# Minibinder design against a bacterial haloacid dehalogenase domain hydrolase

The target is a bacterial hydrolase of the haloacid dehalogenase family, possibly a single domain of a longer protein.

Target sequence: MQVFFLPEVINGLIFDVDLTLYENREYYESMGPLMTERLAEEKGLSVEEMKAELDAVQKKYQAENDGRKLSIGNLFHRFGISFEENVRWRAELFQPEAYLSEDQQLIETLKVLQKHFKIAAVSNNATAIVERTLQVLGVAPFFESTIGLDISLKSKPTMIPFNMTAEKLNLPVTEIVSIGDRVEIDLELPMKHGMGGILIEKIADVYQLPEVLLKTNRNA

The site combines the target's N-terminal strand and following loop, a second exposed loop, and a neighbouring helix end. The binder has 85 residues, forming an N-terminal loop and two helices.

Starting binder: MSRFEFFSKEEIRELAANHIRLAGEYPENFREFLQERLEEAEEDGFSEEEEEELERARERARRSVDSALKNALYILRELEEEEEQ

The predicted pose of the binder on its target:
Amino acid sequence: MQVFFLPEVINGLIFDVDLTLYENREYYESMGPLMTERLAEEKGLSVEEMKAELDAVQKKYQAENDGRKLSIGNLFHRFGISFEENVRWRAELFQPEAYLSEDQQLIETLKVLQKHFKIAAVSNNATAIVERTLQVLGVAPFFESTIGLDISLKSKPTMIPFNMTAEKLNLPVTEIVSIGDRVEIDLELPMKHGMGGILIEKIADVYQLPEVLLKTNRNA
Amino acid sequence: MSRFEFFSKEEIRELAANHIRLAGEYPENFREFLQERLEEAEEDGFSEEEEEELERARERARRSVDSALKNALYILRELEEEEEQ
């Protein structure tokens, strides 16, 4: 766990989901191949041919944009796949129930946090998949807001899903901590706009959040 | 636990300056919002629903200013303590 910044007063937590609330890499790593296989089918290409074309577009973009990568949604959009189609494919192809199970320690963690903070999720995944993931983990009832790509219509890193969440929670961004597994995607931009930031490196880091956050909350 | 565990002294200063700037932006954003609603208002004024929305927005703006200023002072105090070590 890396604690980058904690506001003086904290009333809300925004969690990333994939590799933040679970650490099953087999599930996470299944997503890319499933989407690529679906795109190859749509384009009438072999999977190997489709990977080569995706890689070429990504390399060109990185060369022109200081090494920055396109999100999968934006990459697929360049191949004529709308965000709506991308979201629909995710909902059809991804199977959190096949890889994940109830996490009792996560449940107990969020029970403690819920007493002090409003809890929300912001994800670049489809909202339906986020909700199914939270249900399989046993933690869906703790989340007051869940915003996936189909709701924000913009991938992280942008402020759109974070601002939508802050409005839904009726909290200032300066009283919210963003919690995720990727600095450049989940933390950097929110912190620039006044949020706190915590990097999750493993699920055990999430279990430690009550000790970290309750020691520093001055408004309770 | 340190709230700035991975920040340089310069980055901590930039974070404080950012919160000071945000404290100025929040009132201006609300003023613009209110001015737009005033221009769109019916001759009778605002409905009850519109008044409730405006009051929620006003309260969020007030909390945002207060929170940003508290953060700025807190960040600067932490910077002073770090320099003494």

All structures and outcomes here are model predictions, untested by experiment. Each candidate carries mutations in the binder and is compared with the incumbent, the best design so far.

## The binder's helices

The first candidate is p.Arg63Ile/p.Asn71Leu/p.Tyr74Met. Arg63 packs on target Pro172 and forms a salt bridge with target Glu175. Asn71 lies against target Pro7 and hydrogen-bonds to the backbone of target Glu8, a residue Tyr74 also touches. The candidate is likely a far poorer binder than the incumbent. It has no reliable docked position, plausibly because hydrophobic side chains cannot replace the polar bonds, though no single mutation can be blamed.

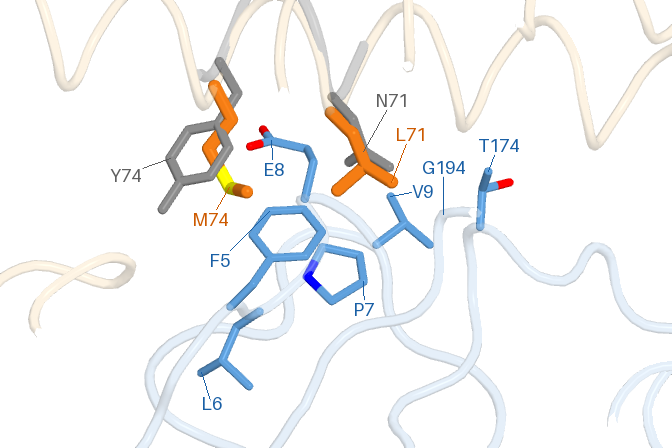
Binder p.Asn71Leu/p.Tyr74Met, laid onto the earlier design's pose near target Phe5, Pro7 and Glu8, with old side chains gray, new ones orange and target residues blue. Dashes in these pictures mark polar contacts in a single prediction; only those that persist from model to model count as bonds in the text.

In p.His19Val/p.Ser64Met, His19 starts against target Phe5 and Gly194, while Ser64 grazes target Pro172 and Thr174. If the pair goes ahead, the incumbent is predicted to remain much the better binder. Again the placement is uncertain. Valine may be too short or methionine too bulky, or both.

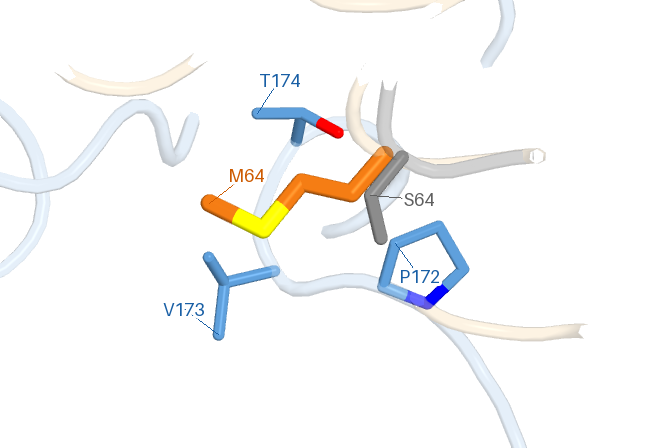
Binder p.Ser64Met beside target Pro172, Val173 and Thr174.

## The binder's N-terminal loop

The pair p.Phe6Asn/p.Glu84Ala replaces a ring resting on target Gln2 and Phe4, and a helix 2 glutamate with no steady target contact. The model suggests that it leaves affinity higher, and it becomes the incumbent. Asn6 touches the same target residues, so an aromatic ring appears unnecessary here. Ala84 stays clear of the target, and the contacts do not explain the gain.

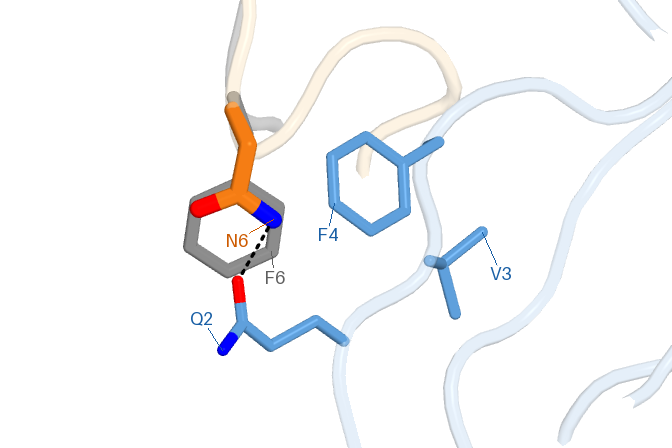
Binder p.Phe6Asn beside target Gln2, Val3 and Phe4.

The mutation p.Glu5Gln neutralizes a residue that only brushes target Val3. The candidate is likely on par with the incumbent, which stays. Gln5 packs on target Val3 and forms a backbone hydrogen bond with it, apparently too little to matter alone.

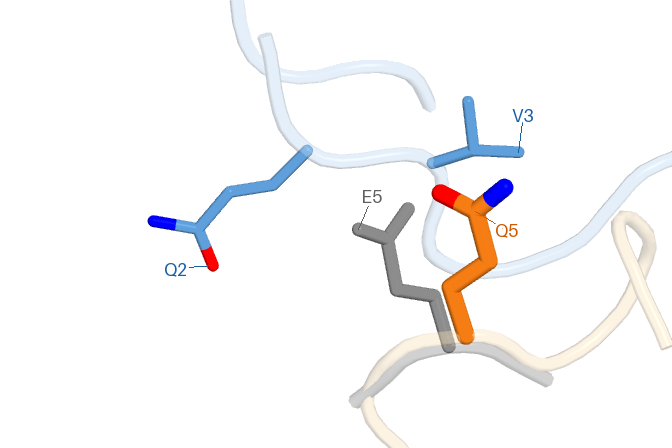
Binder p.Glu5Gln beside target Gln2 and Val3.

Next is p.Arg3Glu/p.Asn6Asp. Arg3 lies against the like-charged target Arg218, and Asn6 against target Gln2 and Phe4. With these mutations, the incumbent is expected to remain the better binder. Glu3 packs on target Leu6 but gains no salt bridge, and Asp6 loses steady contact. The added negative charge may loosen the loop, outweighing any relief from repulsion.

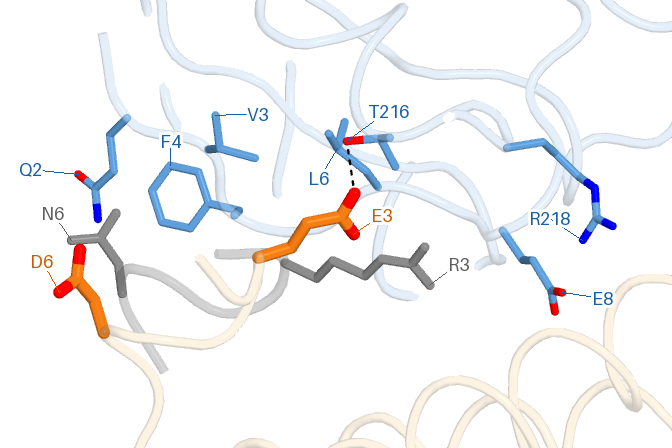
Binder p.Arg3Glu/p.Asn6Asp among target Gln2, Phe4, Leu6 and Arg218.

## The helical face and the target's loops

The mutation p.Leu22Val shortens a helix 1 side chain resting on target His193. It would seem to leave predicted affinity lower. Val22 keeps that contact, while the hydrogen bond to the target Lys192 backbone passes from binder Asn18 to Arg21. The helix may sit differently, but the contacts offer no clear cause for the loss.

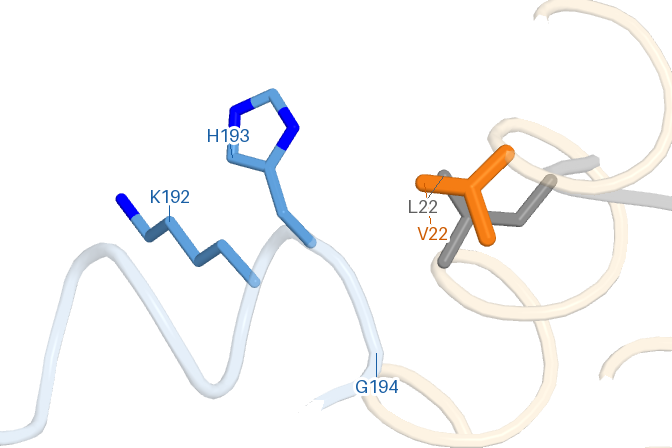
Binder p.Leu22Val beside target Lys192, His193 and Gly194.

With p.Arg60Val, helix 2 gives up an arginine that lies along target Glu167, Asn170 and Leu171 and hydrogen-bonds to that asparagine. The result is likely a poorer binder than the incumbent. No dependable pose emerges; valine may be too short to repay the lost bond with packing.

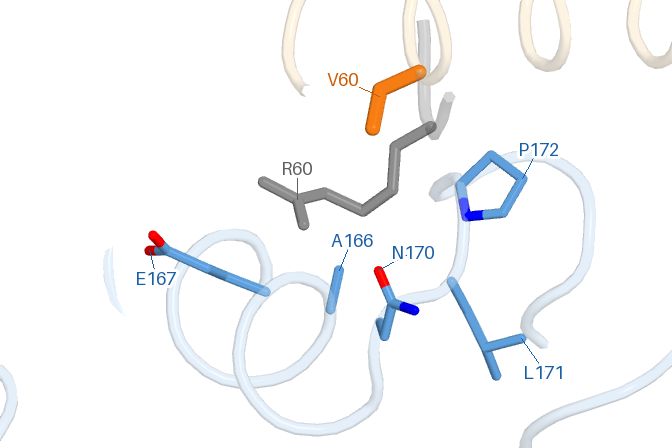
Binder p.Arg60Val near target Glu167, Asn170, Leu171 and Pro172.

The mutation p.Ser64Ala removes a hydroxyl that skims target Pro172, Val173 and Thr174. If it goes ahead, the incumbent is predicted to be outperformed, so Ala64 is carried forward. Alanine only lightly touches target Pro172 and Thr174. The benefit probably comes from its preference for helices, or from not burying an unpaired hydroxyl.

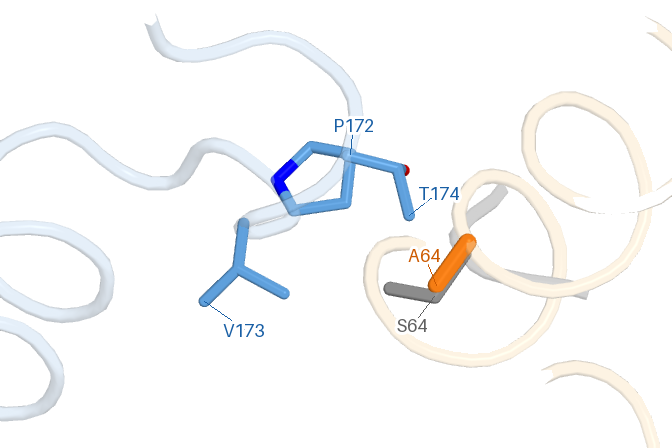
Binder p.Ser64Ala beside target Pro172, Val173 and Thr174.

The candidate p.Leu22Val/p.Arg60Ile revisits the leucine on target His193 and the arginine bonded to target Asn170. Modelled affinity comes out higher, and both mutations are kept. Ile60 packs across target Asn170, Leu171 and Pro172, while Val22 stays on target His193. Binder Arg21 again takes over the bond to target Lys192, and binder Tyr26 trades its contacts with target Thr174 and His193 for target Pro172. Since Val22 alone was unfavorable, isoleucine's nonpolar reach is the likelier source of the gain, although the pairing or the new Ala64 background could matter.

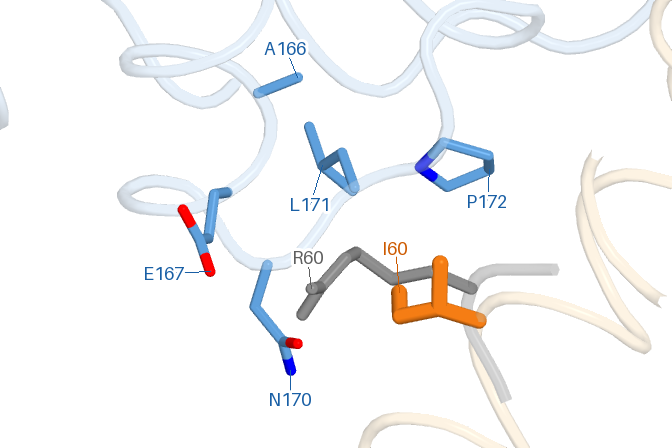
Binder p.Arg60Ile against target Asn170, Leu171 and Pro172.

In p.His19Gln/p.Glu59Asp, the histidine packs on target Phe5 and Gly194, and the glutamate has no lasting target contact. The candidate likely binds on par with the incumbent and is not adopted. Gln19 keeps target Phe5 and hydrogen-bonds to the target Gly194 backbone, while Asp59 remains out of contact. Binder Tyr74 gains contact with target Phe5 as binder Leu15 loses it. These exchanges seem to balance.

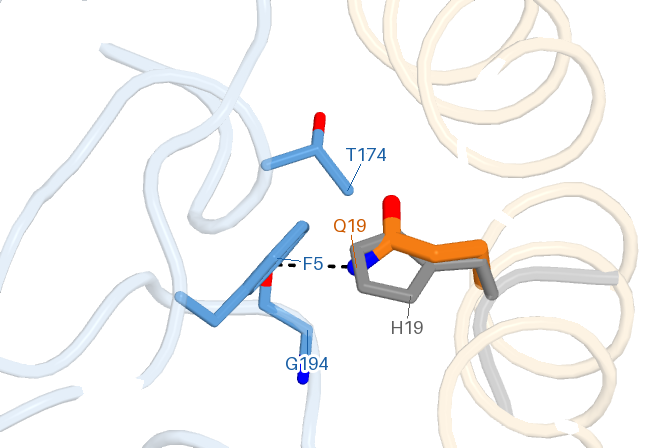
Binder p.His19Gln beside target Phe5, Thr174 and Gly194.

The mutation p.Ser67Arg replaces a small residue hydrogen-bonded to target Thr174. Were it adopted, the incumbent would be the better predicted binder by a wide margin. Arg67 forms a salt bridge with target Glu8 and packs on target Val9 and Thr174, but the hydrogen bond disappears and binder Asn71 leaves target Phe5. Its bulk probably disturbs the seating of helix 2, at a cost the salt bridge cannot cover.

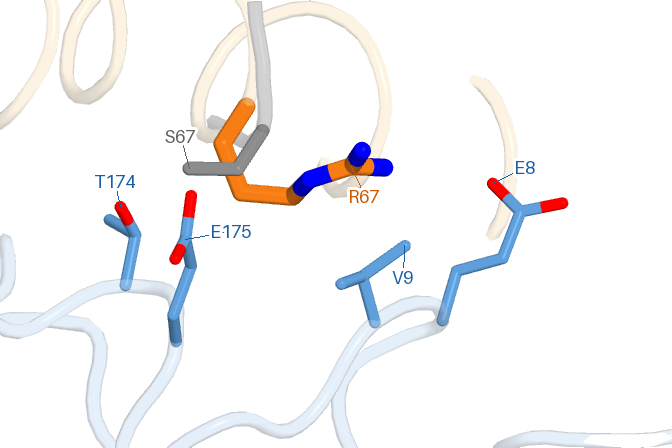
Binder p.Ser67Arg among target Glu8, Val9, Thr174 and Glu175.

The pair p.Asn18Glu/p.Tyr74Gln alters residues lying against target Lys192 and Glu8, respectively. It would seem to leave predicted affinity far lower. Glu18 still touches the lysine without forming a salt bridge, and Gln74 hardly reaches the glutamate. Losing the tyrosine's broad surface may be costly, but the two effects are not separated.

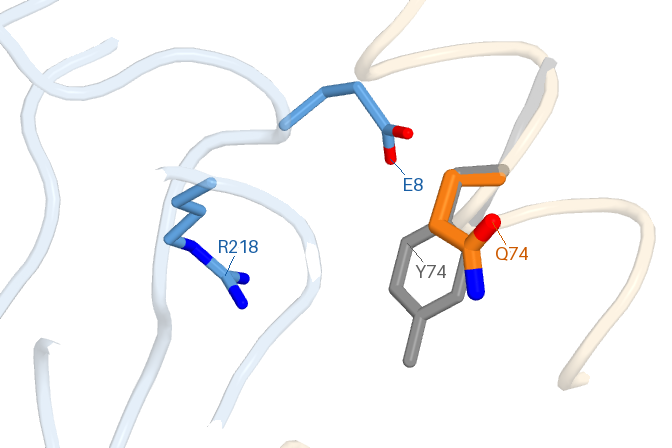
Binder p.Tyr74Gln near target Glu8 and Arg218.

## The strand edge and the interface rim

The candidate p.Phe4Val/p.Glu5Gln/p.Leu73Ala changes a ring packed on target Phe5 and two residues with no steady target contact in the incumbent. It is likely a better binder and becomes the new incumbent. Val4 retains target Phe5, Gln5 packs on target Val3 and pairs its backbone with target Phe4, and Ala73 makes no steady contact. Binder Arg3 gains packing on target Leu6 and hydrogen bonds to the backbone of target Leu6 and Pro7. The loop appears to lie along the target like an added strand, a shape valine suits. Gln5 alone was neutral earlier, so the credit stays with the combination.

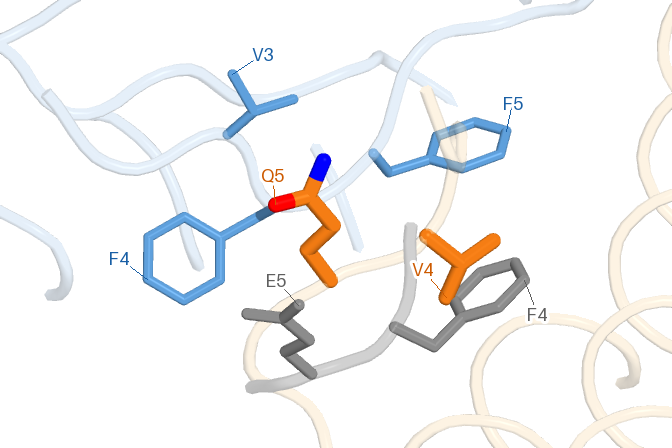
Binder p.Phe4Val/p.Glu5Gln along target Val3, Phe4 and Phe5.

In p.Glu39Arg/p.Ile60Arg, Glu39 has no steady target contact, while Ile60 covers target Asn170, Leu171 and Pro172. If these go ahead, the incumbent is expected to stay the better binder. Arg39 remains off the interface, and Arg60 regains the hydrogen bond to target Asn170 but loses the packing, which seems a poor exchange.

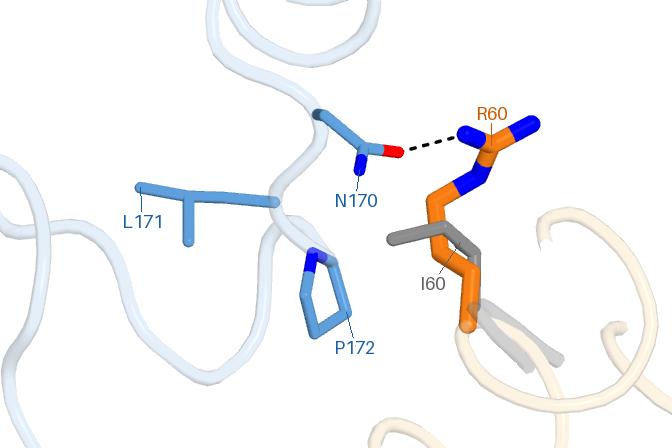
Binder p.Ile60Arg beside target Asn170, Leu171 and Pro172.

The candidate p.Arg37Lys/p.Ile60Arg replaces the same isoleucine along with another helix 1 residue that lacks steady contact. Predicted affinity is lower, and the incumbent stands. Lys37 stays off the interface. This time Arg60 both forms the bond and packs on target Asn170, Leu171 and Pro172, so missing contacts cannot be the whole explanation. Neither candidate isolates the reversal, but together they suggest that a compact nonpolar side chain suits this patch better than a flexible charged one.

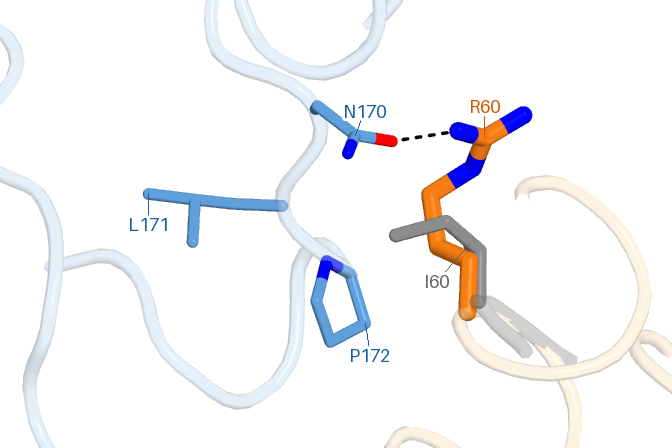
Binder p.Ile60Arg near target Asn170, Leu171 and Pro172.

## What the target wants from a binder

The best design carries p.Phe4Val/p.Glu5Gln/p.Phe6Asn/p.Leu22Val/p.Arg60Ile/p.Ser64Ala/p.Leu73Ala/p.Glu84Ala. It is predicted to bind far better than the starting design, with a confidently modelled interface.

Final binder: MSRVQNFSKEEIRELAANHIRVAGEYPENFREFLQERLEEAEEDGFSEEEEEELERAREIARRAVDSALKNAAYILRELEEEEAQ

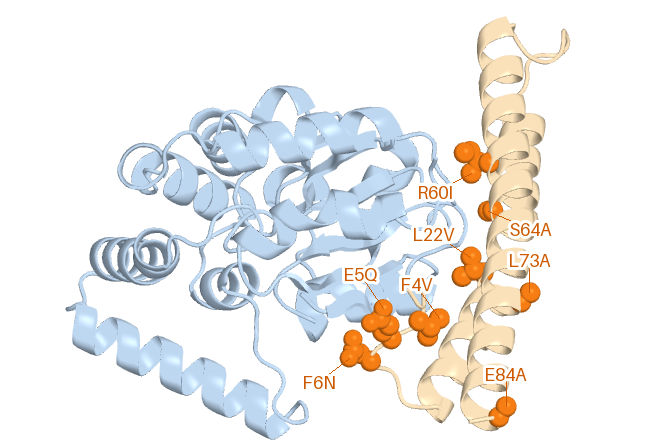
The whole final complex, with the target pale blue, the binder pale orange and side chains that differ from the start shown as orange spheres.

Along the target's N-terminal strand, the predictions favor backbone pairing through binder Arg3 and Gln5, with a neutral Asn6 alongside. Target Phe5 is a hub for packing, met by binder Val4, Leu15, His19, Asn71 and Ile75. Glutamine appears tolerable at binder position 19.

At the target's Asn170–Glu175 loop, they favor a hydrophobic isoleucine at binder position 60, a small alanine at 64 and a small hydrogen-bonding serine at 67. Binder Arg63 supplies a salt bridge to target Glu175, and binder Asn71 and Tyr26 bond to the target's backbone. At the target's helix end, binder Val22 packs on His193, favored only in combination with Ile60, and binder Arg21 bonds to the Lys192 backbone.

The predictions argue against arginine at binder position 67 and against valine or arginine in place of Ile60. On the weaker evidence of combined mutations, they also disfavor acidic residues at binder positions 3, 6 and 18, valine at 19, bulk at 64, hydrophobic replacements at 63 and 71, and removal of Tyr74.